# Nanobody mutations against a bacterial YCII-related domain-containing protein

Target sequence: MKKFLVLYQSTVPASEQMRHATPEQAKAGMDAWMSWAGRVGSGIVDMGSPVAAAAKLTGQDQIGAGNSQVGGYSILQAESKDALMGLLKNHPHFMAPGASIEVFEFLPMPGM

Starting nanobody, numbered sequentially rather than by an antibody scheme: EVQLVESGGGLVQAGGSLRLSCVASGITIGDHFMAWYRQPPGNERDWVATIRGGSTVTADSVKGRFTVSRDNAKNTLYLQMNSLEPEDTATYYCWDLNSRIWGQGTLVTVSS

The predicted pose of the binder on its target:
């Protein structure tokens, strides 16, 4: 099994989407994510969380506003990148404005 | 030491009902993300229903017939199965995402 960091991106921050969601929209979103998670099952290592961009450090003393489009994450496992793509097929995140999903394979740490 | 133990399976006539239980030990299931899966004879394991906190979702194939619930005082997950059909014949497993533990399964056989 290989592990992957999965970043969920949108042109609208997750906090803004959550603030403007009706109760019906919030339920539909939660249901879609729970259904996806059920179908993936043990392929989920960490379900993740919505996140907001908070800060960006570009040097020891250079702190800027966070402007990343990342609004959430998950950690998944699969036999290969191709298998991972299968787990992300029809993912509920694609309902978000300007949605994209980026995946990163965890590299082995020396001595691990 | 952490265990999930399913019970309540058996032989039932089509149209009948069963309630499955999944008793957890070694962990407190609280608001864990938990699910029921089923494996029909000779087939792969299929997702049935998921619960997280007070929210539930069910697979389309059992929607309206099966209900997942949880009793935290008894540290137990339930699956109420109504209007059973022969196609519901399978070994039913509970799964806890947070601990990544599977139960041993309980067999449900639905006769015509």
């Amino acid at each position: 099994m290989k592990k992957f960091l999965v970043l969920y991106q949108s042109t609208v921050p997750a906090s803004e989407q959550m603030r403007h969601a009706t109760p019906e929209q919030a339920k539909a979103g939660m249901d879609a994510w729970m259904s996806w998670a059920g179908r993936v099952g043990s392929g989920i290592v960490d379900m993740g969380s919505p996140v907001a961009a908070a800060a960006k450090l570009t040097g020891q003393d250079q702190i800027g506003a966070g402007n990343s489009q990342v609004g959430g994450y998950s950690i998944l496992q699969a036999e290969s990148k191709d298998a991972l793509m299968g787990l992300l097929k029809n993912h509920p995140h694609f309902m978000a404005p300007g949605a994209s999903i980026e995946v990163f394979e965890f590299l082995p740490m020396p001595g691990m | 030491e952490v265990q999930l133990v399913e019970s309540g399976g058996g032989l039932v006539q089509a149209g009948g009902s069963l309630r499955l239980s999944c008793v957890a030990s070694g962990i407190t299931i609280g608001d864990h993300f938990m699910a029921w899966y089923r494996q029909p004879p000779g087939n792969e394991r299929d997702w049935v229903a998921t619960i997280r906190g007070g929210s539930t979702v069910t697979a389309d194939s059992v929607k309206g017939r099966f209900t997942v619930s949880r009793d935290n005082a008894k540290n137990t997950l339930y699956l109420q199965m109504n209007s059973l059909e022969p196609e519901d014949t399978a070994t039913y497993y509970c799964w806890d995402l947070n601990s990544r533990i599977w139960g041993q399964g309980t067999l449900v056989t639905v006769s015509s």

All structures and binding outcomes here are computed predictions, not measurements.

## F to D at position 33 and R to N at position 52

In the starting nanobody, the parent sequence, F33 of CDR1 packs against target M34 and A37, and R52 of CDR2 also lies against M34. Replacing both is predicted to be strongly deleterious, with no reliable pose, so the parent stays. Short polar side chains probably cover the methionine poorly, though either mutation could be responsible.

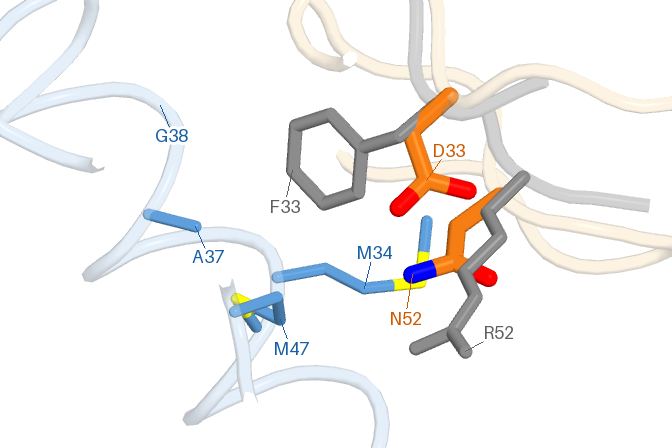
F to D at position 33 and R to N at position 52, overlaid on the parent's pose near target M34, A37, G38 and M47, with old side chains gray, new ones orange and target residues blue. Only one of the repeated predictions is pictured each time, with dashes for its possible hydrogen bonds; the text counts only contacts that most of the models share.

## W to L at position 95

W95 in CDR3 rests on target G41 and S42. Leucine is predicted to be neutral and is not adopted. It retains only G41, and contacts shift around it: the binder gains packing on target M34, G41 and M47, but loses packing on A37 and I44 and a hydrogen bond to the S42 backbone. These changes may roughly cancel.

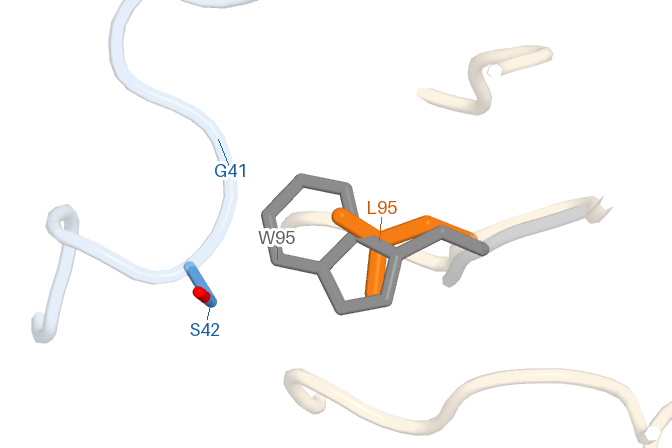
W to L at position 95, with target G41 and S42.

## L to P at position 97

L97 in CDR3 packs against target I44. The prediction for proline is strongly deleterious, and the mutant is dropped without a credible docking arrangement. Proline has less reach and restricts the backbone, either of which could disturb this hydrophobic contact.

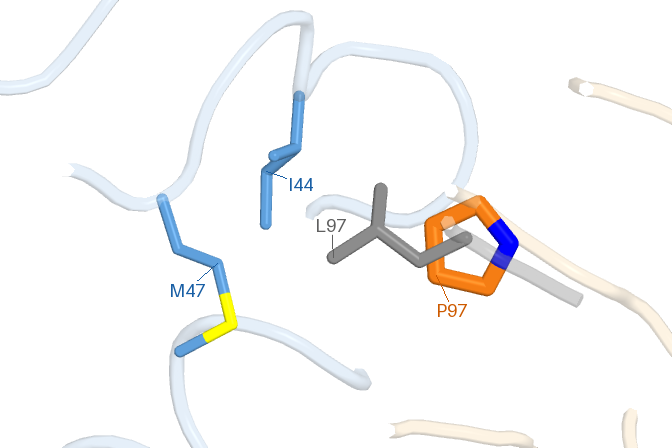
L to P at position 97, with target I44 and M47.

## V to S at position 57

V57 in CDR2 sits against D31 and M34 on a target helix. Serine is predicted to be highly deleterious, so valine remains. The model cannot place this mutant with confidence, which suggests that valine's methyl groups provide packing that a hydroxyl cannot replace.

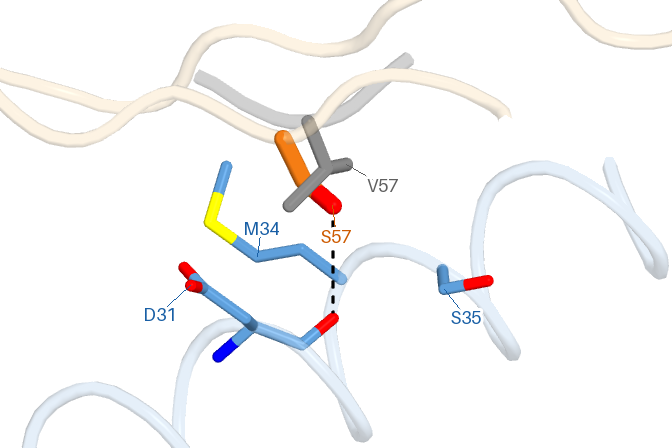
V to S at position 57, with target D31, M34 and S35.

## F to L at position 33

This mutation replaces the CDR1 ring that meets target M34 and A37. It comes out neutral in the prediction, leaving the parent unchanged. L33 only grazes A37, so the aromatic ring appears dispensable when another nonpolar group takes its place.

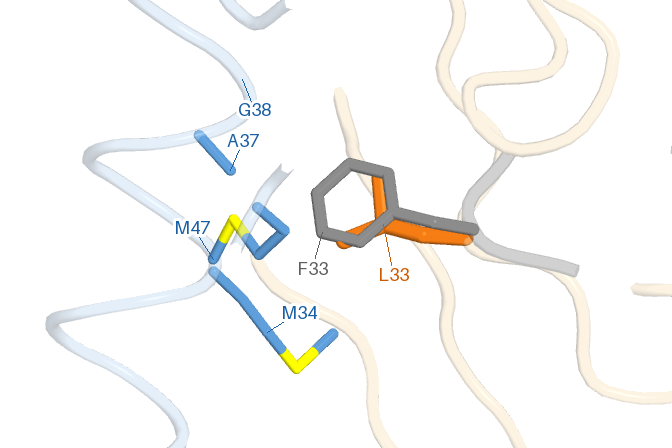
F to L at position 33, with target M34, A37, G38 and M47.

## R to V at position 100

R100 in CDR3 hydrogen-bonds to the backbone of target S42 and I44. Valine is predicted to be severely deleterious and is discarded. No dependable pose emerges, plausibly because a short hydrocarbon side chain can neither reach that loop nor donate hydrogen bonds to it.

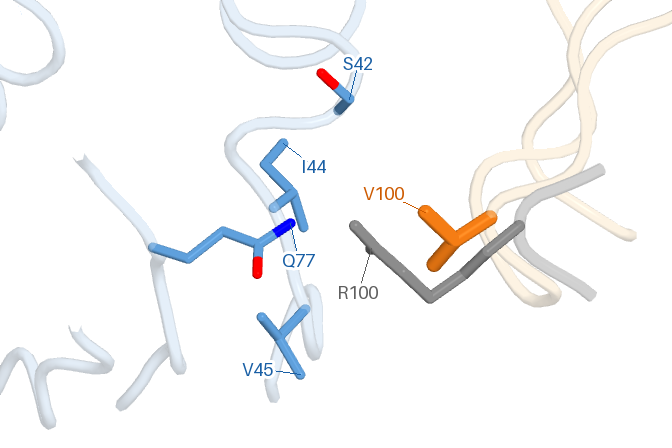
R to V at position 100, with target S42, I44, V45 and Q77.

## F to Y at position 33

Tyrosine adds a hydroxyl to the binder ring that packs on target M34 and A37. The predicted effect is strongly deleterious, and the parent is retained. With no trustworthy pose the cause is uncertain, but the hydroxyl may be crowded or lack a partner on this nonpolar patch.

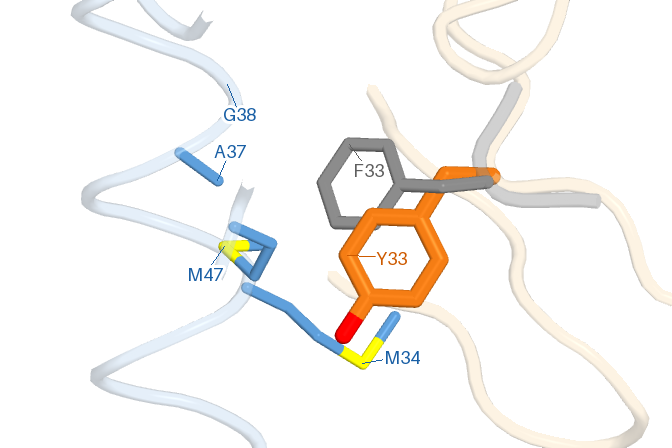
F to Y at position 33, with target M34, A37, G38 and M47.

## R to P at position 52

The binder's R52 lies against target M34. Proline here is predicted to be highly deleterious and is set aside. The complex has no well-defined arrangement, perhaps because proline both removes a long packing surface and distorts CDR2.

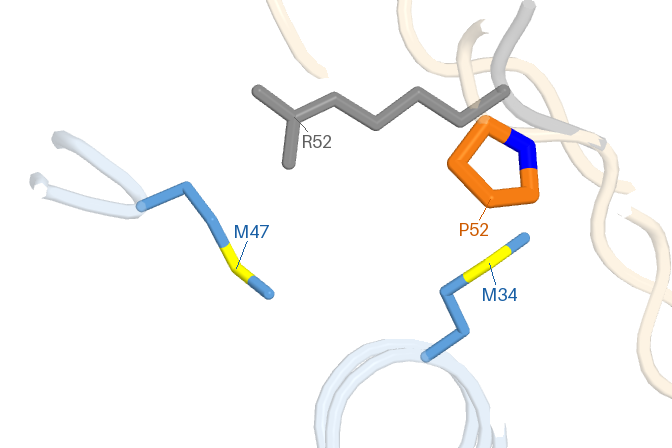
R to P at position 52, overlaid on the parent's pose near target M34 and M47.

## V to N at position 57

Asparagine replaces the valine that contacts target D31 and M34. This mutant is predicted to be strongly deleterious, cannot be docked reliably, and is not kept. Together with serine, it suggests that the position needs nonpolar packing, even beside an aspartate.

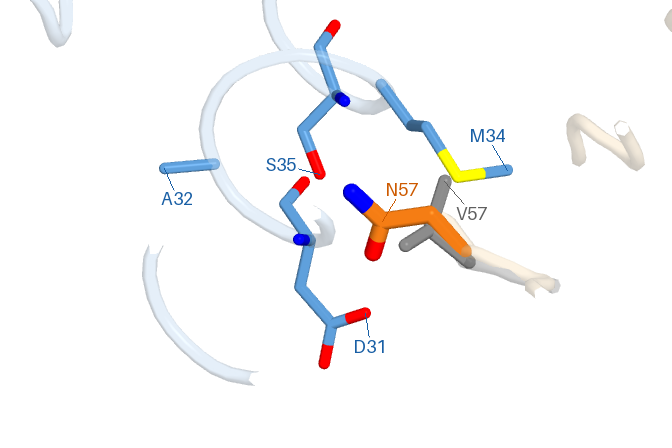
V to N at position 57, overlaid on the parent's pose near target D31, A32, M34 and S35.

## L to D at position 97

Aspartate takes the place of the leucine against target I44. A severely deleterious prediction leaves the parent in place. No convincing pose is found, and a likely reason is the cost of stripping water from a carboxylate next to a hydrophobic side chain.

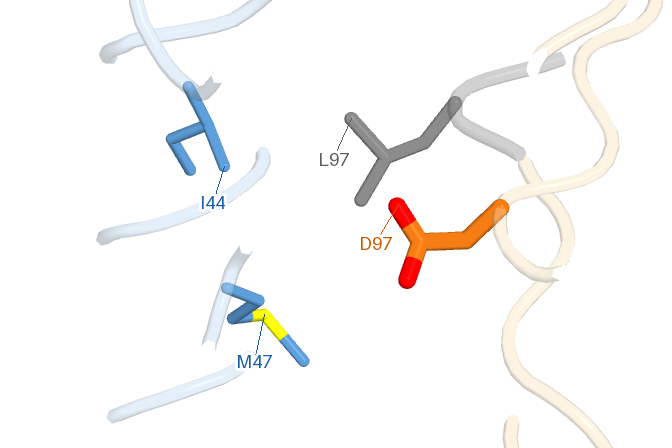
L to D at position 97, with target I44 and M47.

## S to K at position 55

S55 in CDR2 makes contact with target M34. Lysine is predicted to be strongly deleterious, so serine stays. The mutant's placement is too uncertain to explain the result. Target K27 could repel the new charge, but D31 is also nearby and could attract it.

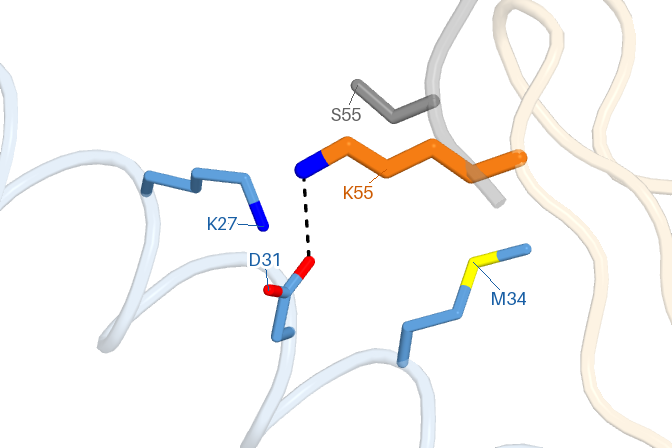
S to K at position 55, with target K27, D31 and M34.

## F to M at position 33

The parent still has F33 against target M34 and A37. Methionine is predicted to be beneficial, and this mutant becomes the parent sequence. M33 only lightly brushes target M34, A37 and M47. Elsewhere, the binder's L97 gains target M47 and R100 gains V45, while W95 loses G41. The flexible side chain may help by letting CDR3 settle differently, since its own contacts are slight.

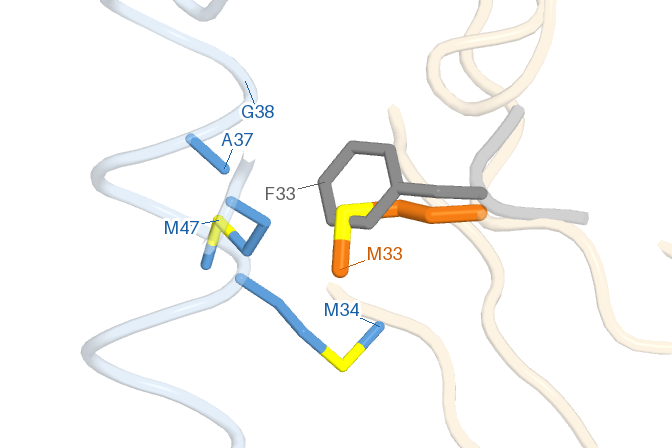
F to M at position 33, with target M34, A37, G38 and M47.

## W to H at position 95 and L to V at position 97

In the new parent, W95 touches target S42, and L97 touches I44 and M47. The pair of mutations is predicted to be highly deleterious and is not carried forward. Neither H95 nor V97 holds a stable contact with the target. Both are probably too short, but their effects cannot be separated.

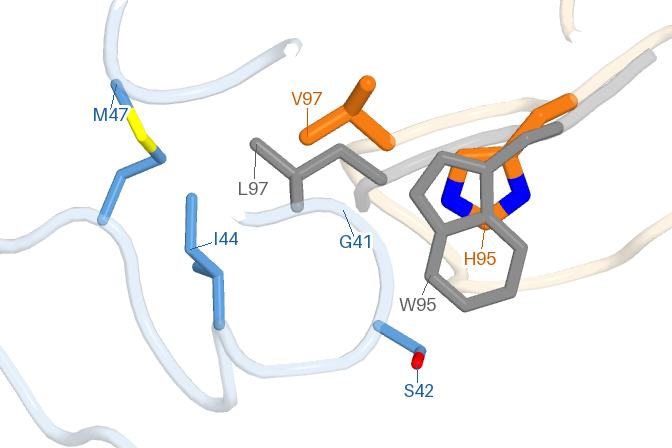
W to H at position 95 and L to V at position 97, with target G41, S42, I44 and M47.

## R to F at position 52 and S to R at position 55

Both R52 and S55 of CDR2 contact target M34. Together the mutations are predicted to be beneficial, and both join M33 in the parent sequence. F52 covers target M30 and M34, while R55 extends along K27, M30 and M34. Aromatic rings pack well with methionine, and broader coverage of this helix is a plausible source of the gain. Neither mutation can be credited alone, but the earlier lysine result evidently does not rule out a positive charge at position 55.

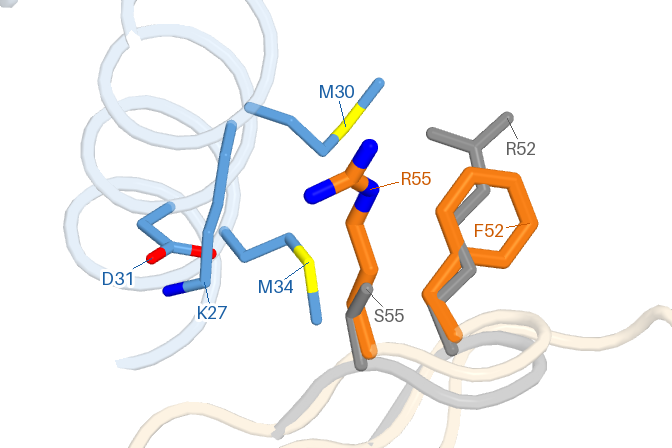
R to F at position 52 and S to R at position 55, with target K27, M30, D31 and M34.

## F to W at position 52 and R to I at position 55

F52 and R55 share target M30 and M34, with R55 also reaching K27. For this double mutant the prediction is strongly deleterious, so the parent stands. W52 and I55 both still contact the two methionines. The K27 contact disappears, and framework Y37 of the binder picks up target G41. Such modest changes do not readily explain so large a loss. The bulkier ring may fit poorly, or arginine's reach and polar tip may be missed.

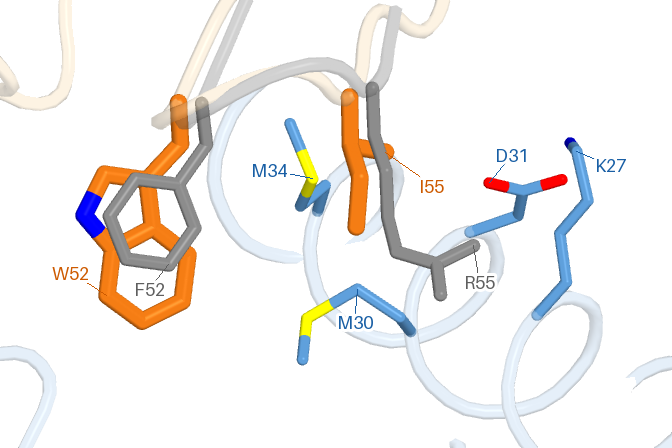
F to W at position 52 and R to I at position 55, with target K27, M30, D31 and M34.

## L to F at position 97

In the current parent, L97 packs against target I44. Phenylalanine is predicted to be beneficial and enters the parent sequence. F97 keeps I44 and adds target A37 and G41. These small residues likely leave room for a broad ring, consistent with the poor showing of the shorter side chains tried here.

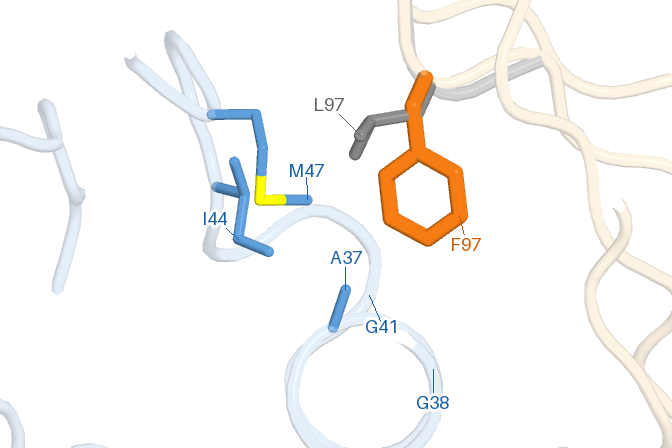
L to F at position 97, with target A37, G38, G41, I44 and M47.

## W to N at position 95

The binder's W95 rests on target S42. Asparagine is predicted to be deleterious, and tryptophan is kept. N95 has no persistent target contact. The binder's F97 also loses G41, R100 loses its hydrogen bond to the S42 backbone, and R55 is no longer close to the like charge of target K27. Since leucine was tolerated in the starting sequence, nonpolar bulk at position 95 may help support CDR3.

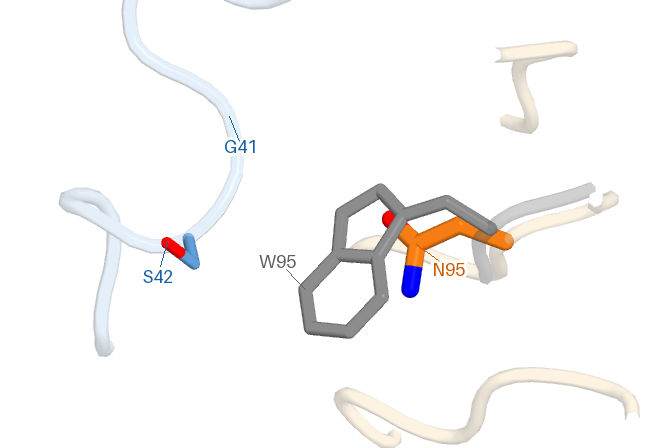
W to N at position 95, with target G41 and S42.

## The resulting design

The best design carries F to M at position 33, R to F at position 52, S to R at position 55 and L to F at position 97. Its predicted binding is far better than that of the starting nanobody, and its interface is modelled with confidence.

Final sequence: EVQLVESGGGLVQAGGSLRLSCVASGITIGDHMMAWYRQPPGNERDWVATIFGGRTVTADSVKGRFTVSRDNAKNTLYLQMNSLEPEDTATYYCWDFNSRIWGQGTLVTVSS

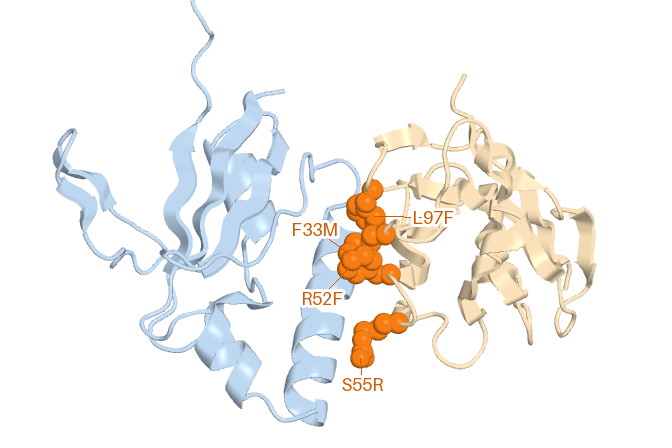
The final complex, with the target pale blue, the binder pale orange and side chains that differ from the start as orange spheres.

## What the target wants from a binder

The predictions favor close packing around the target's exposed methionines. The binder's T50, F52, R55 and V57 surround M34, and F52 and R55 also cover M30. In the final model, R55 forms a salt bridge with target D31, which may offset its proximity to K27. Phenylalanine at 52 and arginine at 55 are supported as a pair, and position 57 favors nonpolar valine. Position 33, against target M47, does best with flexible methionine and tolerates leucine.

Along the target's following loop, the models favor large hydrophobic side chains: tryptophan at 95 against S42, and phenylalanine at 97 across I44, G41 and the helical A37. R100 supplies hydrogen bonds to the S42 and I44 backbone and packs on V45. The binder's framework also takes part, with Y37 hydrogen-bonding to the target's G38 backbone and W47 lying on S35, G38 and R39, although neither was mutated.

The predictions disfavor small polar residues at 57 and 95, aspartate at 97, proline at 52 or 97, tyrosine at 33, valine at 100, and lysine at 55 alongside R52. They also disfavor the combinations D33 with N52, H95 with V97, and W52 with I55. That last pair suggests that hydrophobicity alone is not enough, even against methionines.